Researcher: The target is a bacterial glutaredoxin: MSSVPVLMYSTPSCPYCRMAESLLRSKGVTPEQIRIDRDPQQRQVMTTRSHGRHTVPQIFIGEQHVGGYDDLAALDKKGLLDGLLRGKS

The starting antibody Fv is: VH: EVQLVESGGGLVQPGGSLRLSCAASGFTFSRYYIHWVRKAPGKGLEWVARIFPLFDTTRYADSVKGRFTISADTSKNTAYLQMNSLRAEDTAVYYCSREGSSSIPGLLYWGQGTLVTVSS VL: DIQMTQSPSSLSASVGDRVTITCRASQDIELSLAWYQEKPGKAPKLLIYSASTLQSGVPSRFSGSRSGTDFTLTISSLQPEDFATYYCQQYYGEVWTFGQGTKVEIK

A model of the two together, with the target as the first chain:
């Protein structure tokens, strides 16, 4: 179980959401998912928290807004994702 | 450099079939939506279909559903549009296009187009 | 399907004019709207996505805005290279649709 909460705004038919979840699961992390197709008000919350980003997924690791799938994958390619998932104290 | 090159356009009779190809390079083909968009003479742009090659998930405009099939061959970095039961109103320049990224949902990259003429 | 009603169908303008093109969605599409520029013999060019986000390399004289289901493309000071046809396009639904286009012509 991850020591740092991971939250992902998503929809069920979103390919990049599937790719982001798969990447996180490959690290032993199951993100909490907020389905914006079932809760339209959550799309507005997502947009506010992501500083105007409207696309899914939007991923948060602890308090940090990572961004979408592109951003998550870039962190992993740089070798930075594992440390972020472990967090600090 | 992202490149998309359409081919396979030509003259075909009503009721006929034609397959368009979209050869892609400069990006990881399976990980981006590929779209077909057409422009008929004297008319505007019309979205036709899309595919996400990694998952083989497809969607179609109502005007072509049941007649057109979009597909992808990831080993050849090529998307296809199989067009069956063609009608005069399918006459258009057909473009393939790629979305910008997971964060840029617009149609950012376009090929030069290939002309399809459906005429008796 | 979500219909996009674009107006005007055409307009004439002079270099330096402020040009406004509108697009109305038949239902709420949130911010899932893009604007494209098309010139004769060339593929369309993405100008704006997410209603108001300017694509990289697009001049700052282009801007987009939203009020409910009404969307606006503005060219603050028209340049000679801006004479073209402009399209809005929604990507909210599973089926994407374009507006019918607005041709911007030199006066």
């Amino acid at each position: 179980m991850s020591s740092v909460p991971v939250l992902m705004y998503s929809t069920p038919s979103c390919p990049y959401c599937r790719m982001a979840e798969s990447l996180l699961r490959s690290k032993g992390v199951t993100p909490e998912q907020i389905r914006i197709d079932r809760d339209p008000q959550q799309r507005q919350v997502m947009t506010t928290r992501s500083h105007g980003r409207h696309t899914v997924p939007q991923i948060f690791i602890g308090e940090q807004h990572v961004g979408g799938y592109d951003d998550l994958a870039a962190l992993d390619k740089k070798g930075l994702l594992d440390g972020l998932l472990r967090g600090k104290s | 450099e992202v490149q998309l090159v359409e081919s396979g356009g030509g003259l075909v009779q009503p009721g006929g079939s034609l397959r368009l190809s979209c050869a892609a390079s400069g990006f990881t083909f399976s990980r981006y939506y590929i779209h077909w968009v057409r422009k008929a003479p004297g008319k505007g742009l019309e979205w036709v279909a899309r595919i996400f090659p990694l998952f083989d998930t497809t969607r179609y405009a109502d005007s072509v559903k049941g007649r057109f099939t979009i597909s992808a061959d990831t080993s050849k970095n090529t998307a296809y549009l199989q067009m069956n039961s063609l009608r005069a109103e399918d006459t258009a320049v057909y473009y393939c296009s790629r979305e910008g990224s997971s964060s840029i949902p617009g149609l950012l990259y376009w090929g030069q187009g290939t002309l399809v003429t459906v005429s008796s | 399907d979500i219909q996009m009603t674009q107006s005007p169908s055409s307009l004439s303008a002079s270099v330096g004019d402020r040009v406004t093109i509108t697009c109305r969605a038949s239902q709420d599409i949130e911010l899932s709207l893009a604007w494209y520029q098309e010139k004769p013999g060339k593929a369309p060019k993405l100008l704006i996505y997410s209603a108001s986000t300017l694509q990289s390399g697009v001049p700052s004289r282009f801007s987009g805005s939203r009020s409910g289901t009404d969307f606006t493309l503005t060219i603050s000071s028209l340049q000679p290279e801006d004479f073209a046809t402009y399209y809005c396009q929604q990507y909210y639904g599973e089926v994407w649709t374009f507006g019918q286009g607005t041709k911007v012509e030199i006066k």

Where does it sit?

Modeller: It covers the target's helical residues Pro15, Tyr16, Arg18, Met19, Arg43, Tyr69 and Asp70, and loop residues His54 and Thr55. These structures are computed, and so is every verdict on binding drawn from them; nothing is measured. H: and L: mark the heavy and light chains, each numbered sequentially, and unprefixed residues are the target's.

Researcher: What does H:Y32R + H:S102T do? H:Tyr32 in CDR-H1 grazes Tyr16, while H:Ser102 in CDR-H3 rests against Tyr16 and hydrogen-bonds to Asp70.

Modeller: The pair is predicted to diminish binding. The threonine keeps the serine's contacts, the arginine forms a salt bridge with Asp70, and contacts with Tyr16 and His54 appear elsewhere. However, H:Arg31 loses its backbone hydrogen bond to Tyr16 and H:Ser101 its bond to Asp70, which may outweigh those gains.

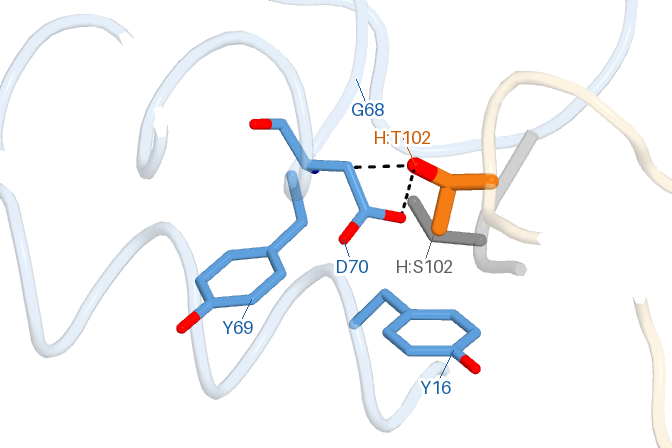
H:S102T is shown with Tyr16, Tyr69 and Asp70, the old side chain in gray, the new in orange and target residues in blue. Only one of the repeated predictions is pictured each time, with dashes for its possible hydrogen bonds; some don't hold up in repeat predictions, and the text doesn't count them.

Researcher: And L:E30N? That CDR-L1 glutamate lies against Arg43 in a salt bridge.

Modeller: Predicted binding is essentially unchanged. The asparagine hydrogen-bonds to Thr47, and new bonds link H:Ser103 to Asp70, L:Tyr91 to His54 and L:Tyr92 to Arg43, perhaps offsetting the lost charge pair. The starting design remains the current lead.

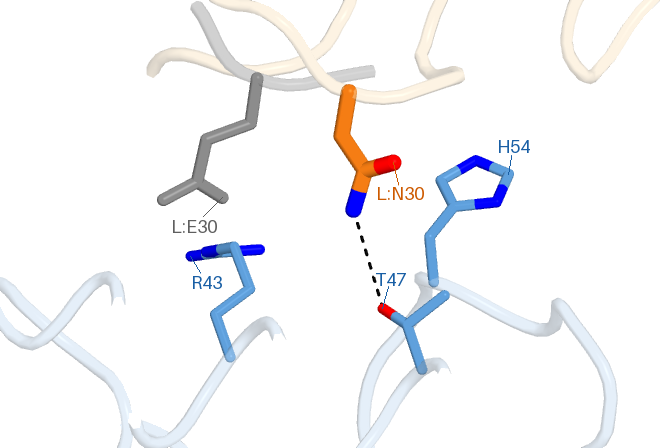
L:E30N is shown with Arg43, Thr47 and His54.

Researcher: What about H:Y32F + H:S102V, at the positions touching Tyr16 and Asp70?

Modeller: This is predicted to diminish binding sharply, and no reliable pose emerges. Each replacement removes a hydroxyl. Valine cannot give Asp70 a side-chain hydrogen bond, a plausible cause, though the phenylalanine may contribute.

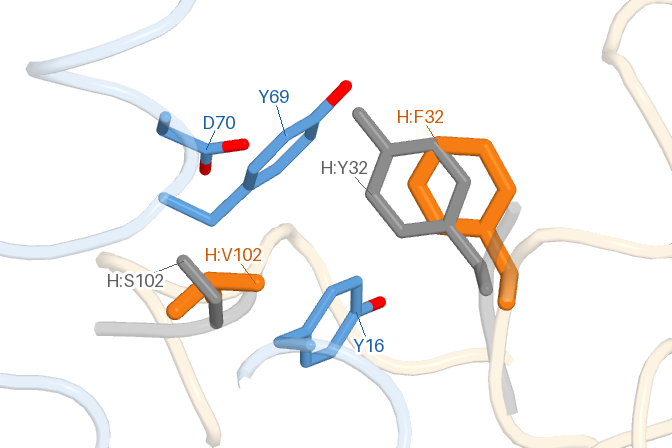
H:S102V and H:Y32F are shown with Tyr16, Tyr69 and Asp70.

Researcher: How does H:S102N + L:E94N fare? The serine bonds to Asp70, and the CDR-L3 glutamate just brushes Ser13.

Modeller: It too is predicted to diminish binding. H:Asn102 keeps its Tyr16 contact and backbone bond to Asp70, but its side chain turns to the backbone of Val56 and Tyr69. H:Ser103 picks up Asp70, and L:Asn94 makes no lasting contact. A short hydroxyl side chain may suit position 102 better, though the replacements cannot be separated.

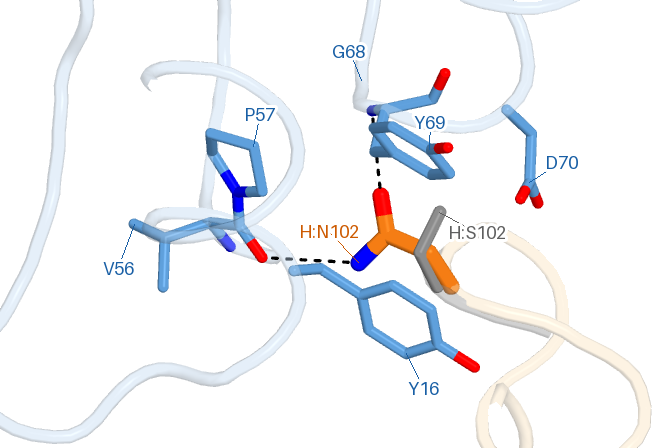
H:S102N is shown with Tyr16, Val56, Tyr69 and Asp70.

Researcher: What of L:S32N, where the CDR-L1 serine skims His54?

Modeller: The prediction stays about level, so the current lead stands. The asparagine has no consistent target contact, suggesting that the serine's touch matters little.

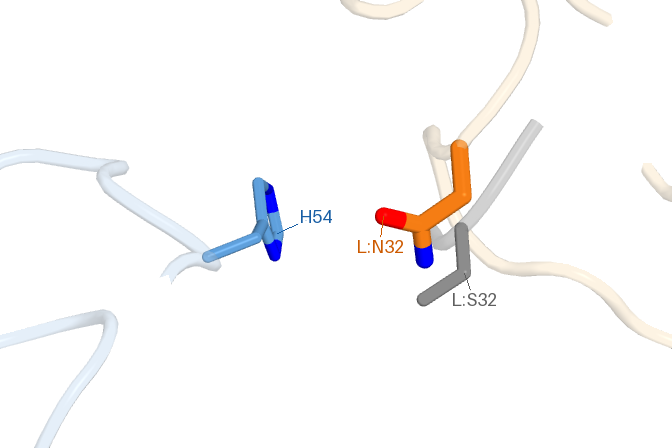
L:S32N is shown with His54.

Researcher: Take L:E30N + L:W96A. The glutamate pairs with Arg43, while the CDR-L3 tryptophan has no regular target contact.

Modeller: Together they are predicted to boost binding, and this design becomes the current lead. L:Asn30 only grazes Arg43 and His54, and L:Ala96 makes no stable contact. Since L:E30N alone is neutral, the gain appears to need L:W96A. The contacts don't explain it; removing a bulky ring might let nearby loops settle differently.

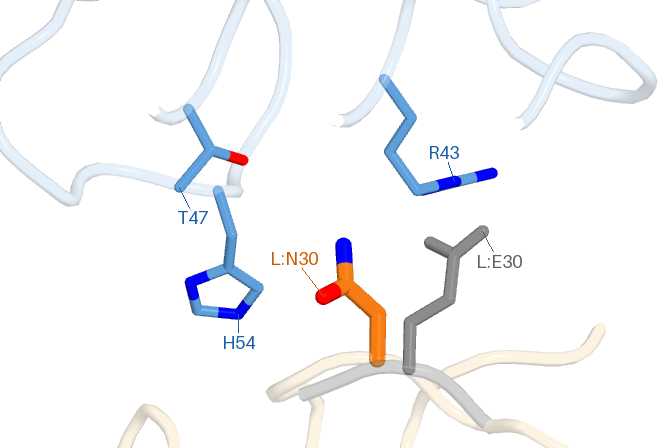
L:E30N is shown with Arg43, Thr47 and His54.

Researcher: On that lead, what does H:R31W do? The CDR-H1 arginine leans on Met19 and bonds to Tyr16 through its backbone.

Modeller: Tryptophan is predicted to diminish binding. It keeps both interactions, so the contacts offer no clear reason. Its rigid bulk may simply fit less well.

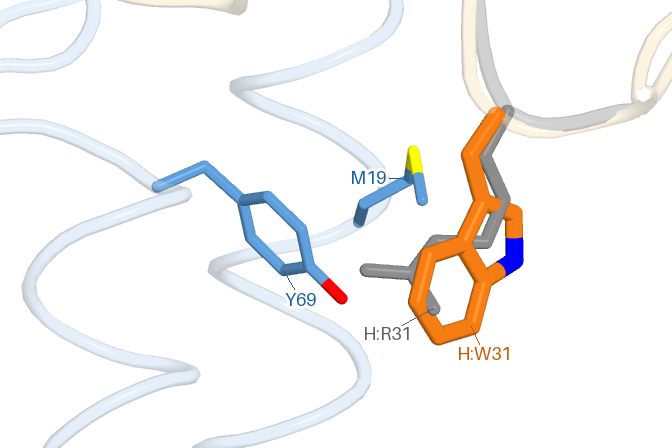
H:R31W is shown with Met19 and Tyr69.

Researcher: And H:F29I + L:N30S? The CDR-H1 phenylalanine makes no lasting target contact, and the asparagine brushes Arg43 and His54.

Modeller: Binding is expected to stay much the same, and neither is kept. The isoleucine likewise holds no contact, while the serine skims Arg43. Both positions seem peripheral.

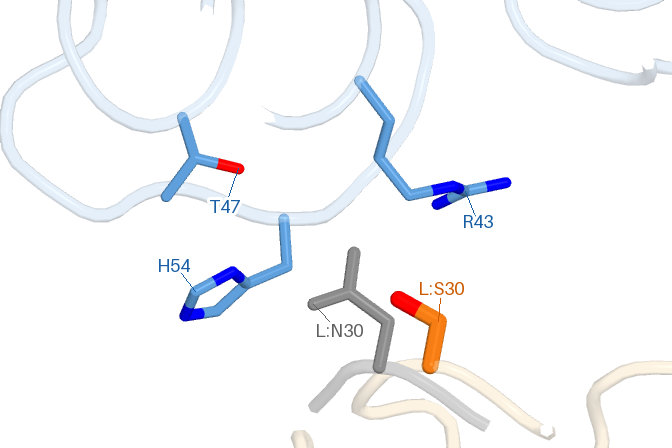
L:N30S is shown with Arg43, Thr47 and His54.

Researcher: What happens with H:T57A + L:Y92A? The CDR-H2 threonine grazes Arg18, and the CDR-L3 tyrosine grazes Arg43.

Modeller: Little change in binding is predicted, leaving the current lead in place. Neither alanine holds a target contact, so those glancing touches probably contribute little.

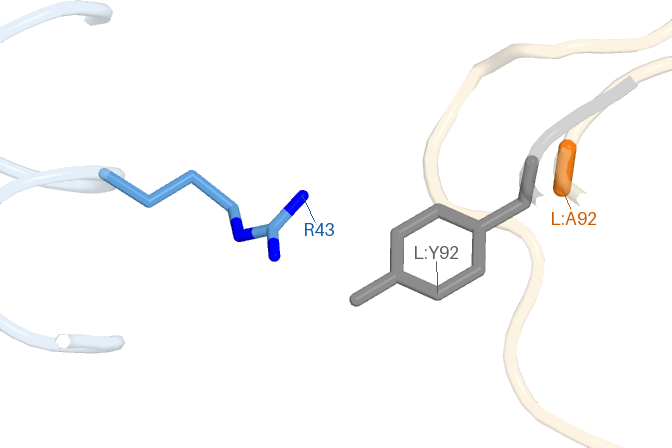
L:Y92A is shown with Arg43.

Researcher: Consider H:Y32D + H:F52W. The tyrosine brushes Tyr16, and the CDR-H2 phenylalanine nestles against Pro15, Tyr16 and Met19.

Modeller: That design is predicted to diminish binding greatly, with no dependable placement on the target. Tryptophan may crowd the hydrophobic patch, or the aspartate may be repelled by Asp70, which arginine at that position can reach.

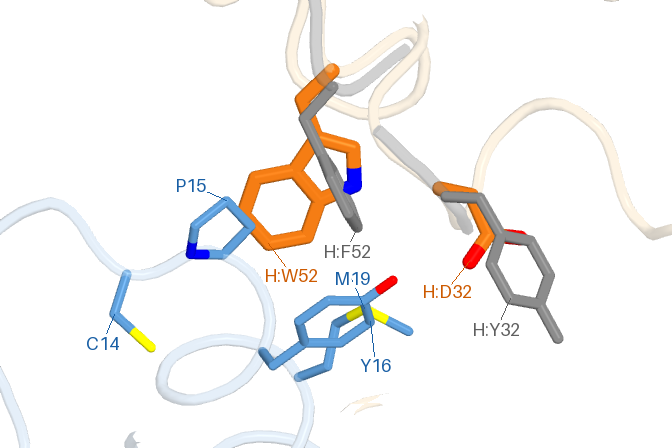
H:F52W and H:Y32D, laid onto the earlier design's pose, are shown with Cys14, Pro15, Tyr16 and Met19.

Researcher: What about H:S101R + H:S102F? Both serines hydrogen-bond to Asp70, and the second also touches Tyr16.

Modeller: These replacements are predicted to diminish binding severely, and the pose is uncertain. Arginine could in principle pair with Asp70, but two large side chains probably overfill the space while removing both hydroxyls.

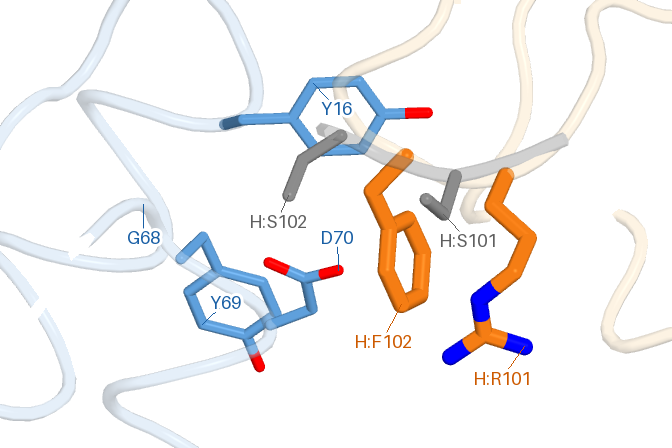
H:S102F and H:S101R are shown with Tyr16, Tyr69 and Asp70.

Researcher: And H:F52D alone, replacing the ring against Pro15, Tyr16 and Met19?

Modeller: Predicted binding is about the same, and the current lead stays. The antibody adopts a different pose, however, with the aspartate forming a salt bridge to Arg43. This suggests an alternative arrangement and does not show that the hydrophobic patch accepts a charge.

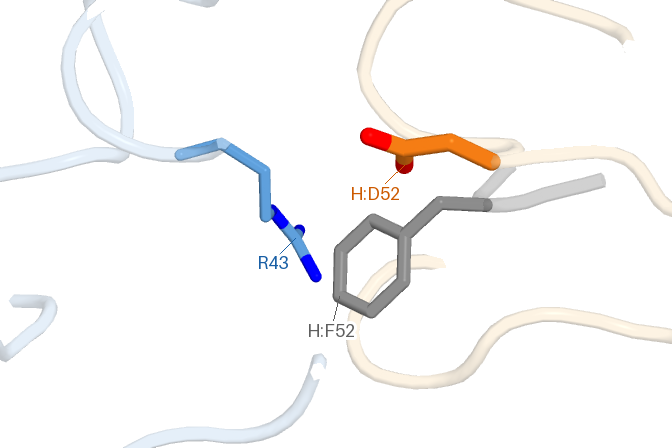
H:F52D is shown with Arg43, with the old binder laid onto the new pose.

Researcher: What does L:L31Y do? This CDR-L1 leucine rests against His54.

Modeller: Tyrosine is predicted to boost binding and joins the current lead. It meets the same histidine, and its flat aromatic ring may offer a broader, better-matched surface than leucine does.

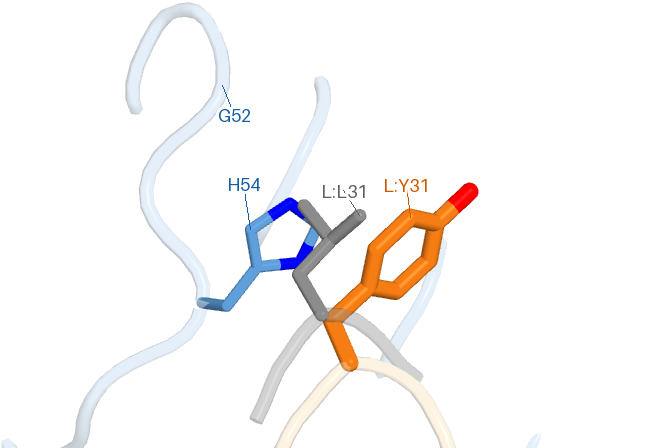
L:L31Y is shown with Gly52 and His54.

Researcher: How about H:R31D + L:Y92D? The arginine contacts Met19 and, through its backbone, Tyr16; the tyrosine skims Arg43.

Modeller: The combination is predicted to boost binding and becomes the current lead. H:Asp31 keeps both interactions, and L:Asp92 has no persistent contact. Elsewhere, H:Ser101 now lies against Asp70 and H:Ser102 bonds to the backbone of Tyr69. Added negative charge may suit a site bearing several arginines, but neither aspartate forms a salt bridge, and neither can be credited alone.

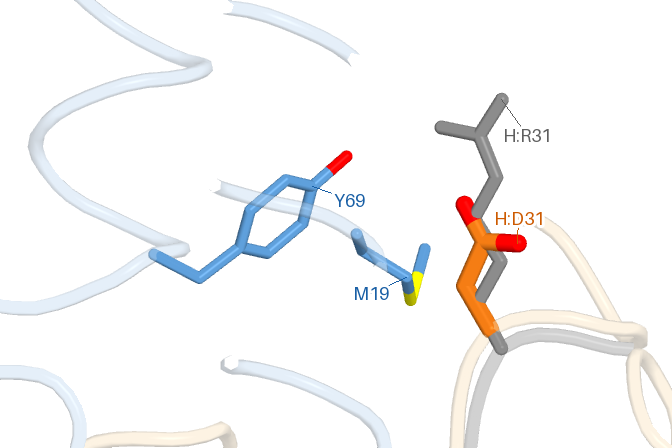
H:R31D is shown with Met19 and Tyr69.

Researcher: And H:F55V + L:Y31A? The CDR-H2 phenylalanine covers Pro15, Arg18 and Met19, and the tyrosine meets His54.

Modeller: Shrinking both is predicted to diminish binding substantially. The valine retains only Pro15, while the alanine still touches His54 and H:Tyr33 gains contact with Tyr16. Lost packing surface is the likely cause, though each ring's share is unknown.

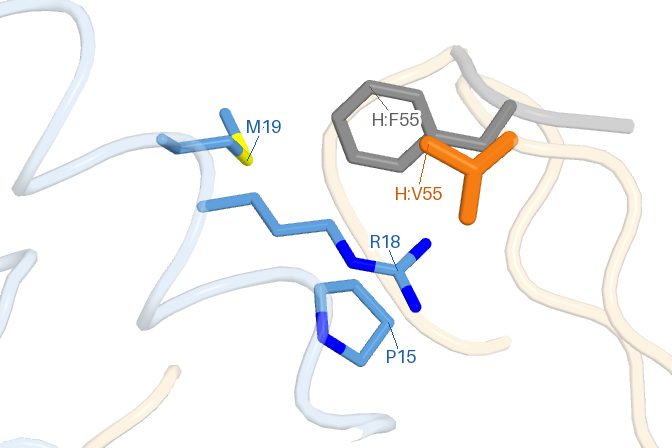
H:F55V is shown with Pro15, Arg18 and Met19.

Researcher: Which design is best overall?

Modeller: The one carrying H:R31D + L:E30N + L:L31Y + L:Y92D + L:W96A. It is predicted to boost binding greatly over the start, with a confidently modelled interface.

Its sequence is: VH: EVQLVESGGGLVQPGGSLRLSCAASGFTFSDYYIHWVRKAPGKGLEWVARIFPLFDTTRYADSVKGRFTISADTSKNTAYLQMNSLRAEDTAVYYCSREGSSSIPGLLYWGQGTLVTVSS VL: DIQMTQSPSSLSASVGDRVTITCRASQDINYSLAWYQEKPGKAPKLLIYSASTLQSGVPSRFSGSRSGTDFTLTISSLQPEDFATYYCQQYDGEVATFGQGTKVEIK

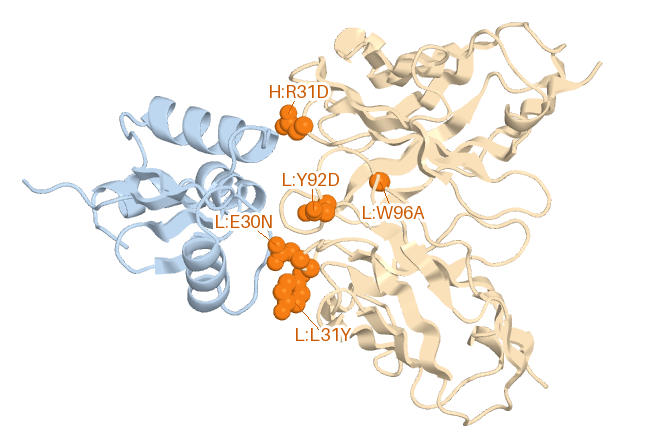
The final complex shows the target in pale blue, the binder in pale orange and side chains differing from the start as orange spheres.

Researcher: What does this target want from a binder?

Modeller: The predictions favor aromatic and hydrophobic cover over Pro15, Tyr16, Arg18 and Met19, supplied by H:Tyr33, H:Phe52, H:Leu54 and H:Phe55. Around Asp70 they favor small hydroxyl side chains: H:Ser101, H:Ser102 and H:Ser103 all hydrogen-bond to it, the last also reaching Arg53, while H:Pro105 rests against Thr55. His54 suits an aromatic partner, L:Tyr31. The best design also has aspartates at H:31 and L:92 and a small residue at L:96, while the salt bridge from L:30 to Arg43 appears dispensable.

The predictions argue against tryptophan at H:31 and against changing H:Phe52 if the pose is to be kept. They also discourage bulky or nonpolar residues in the serine loop, replacing H:Tyr32, and shrinking H:Phe55 and L:Tyr31, although those warnings all rest on paired replacements.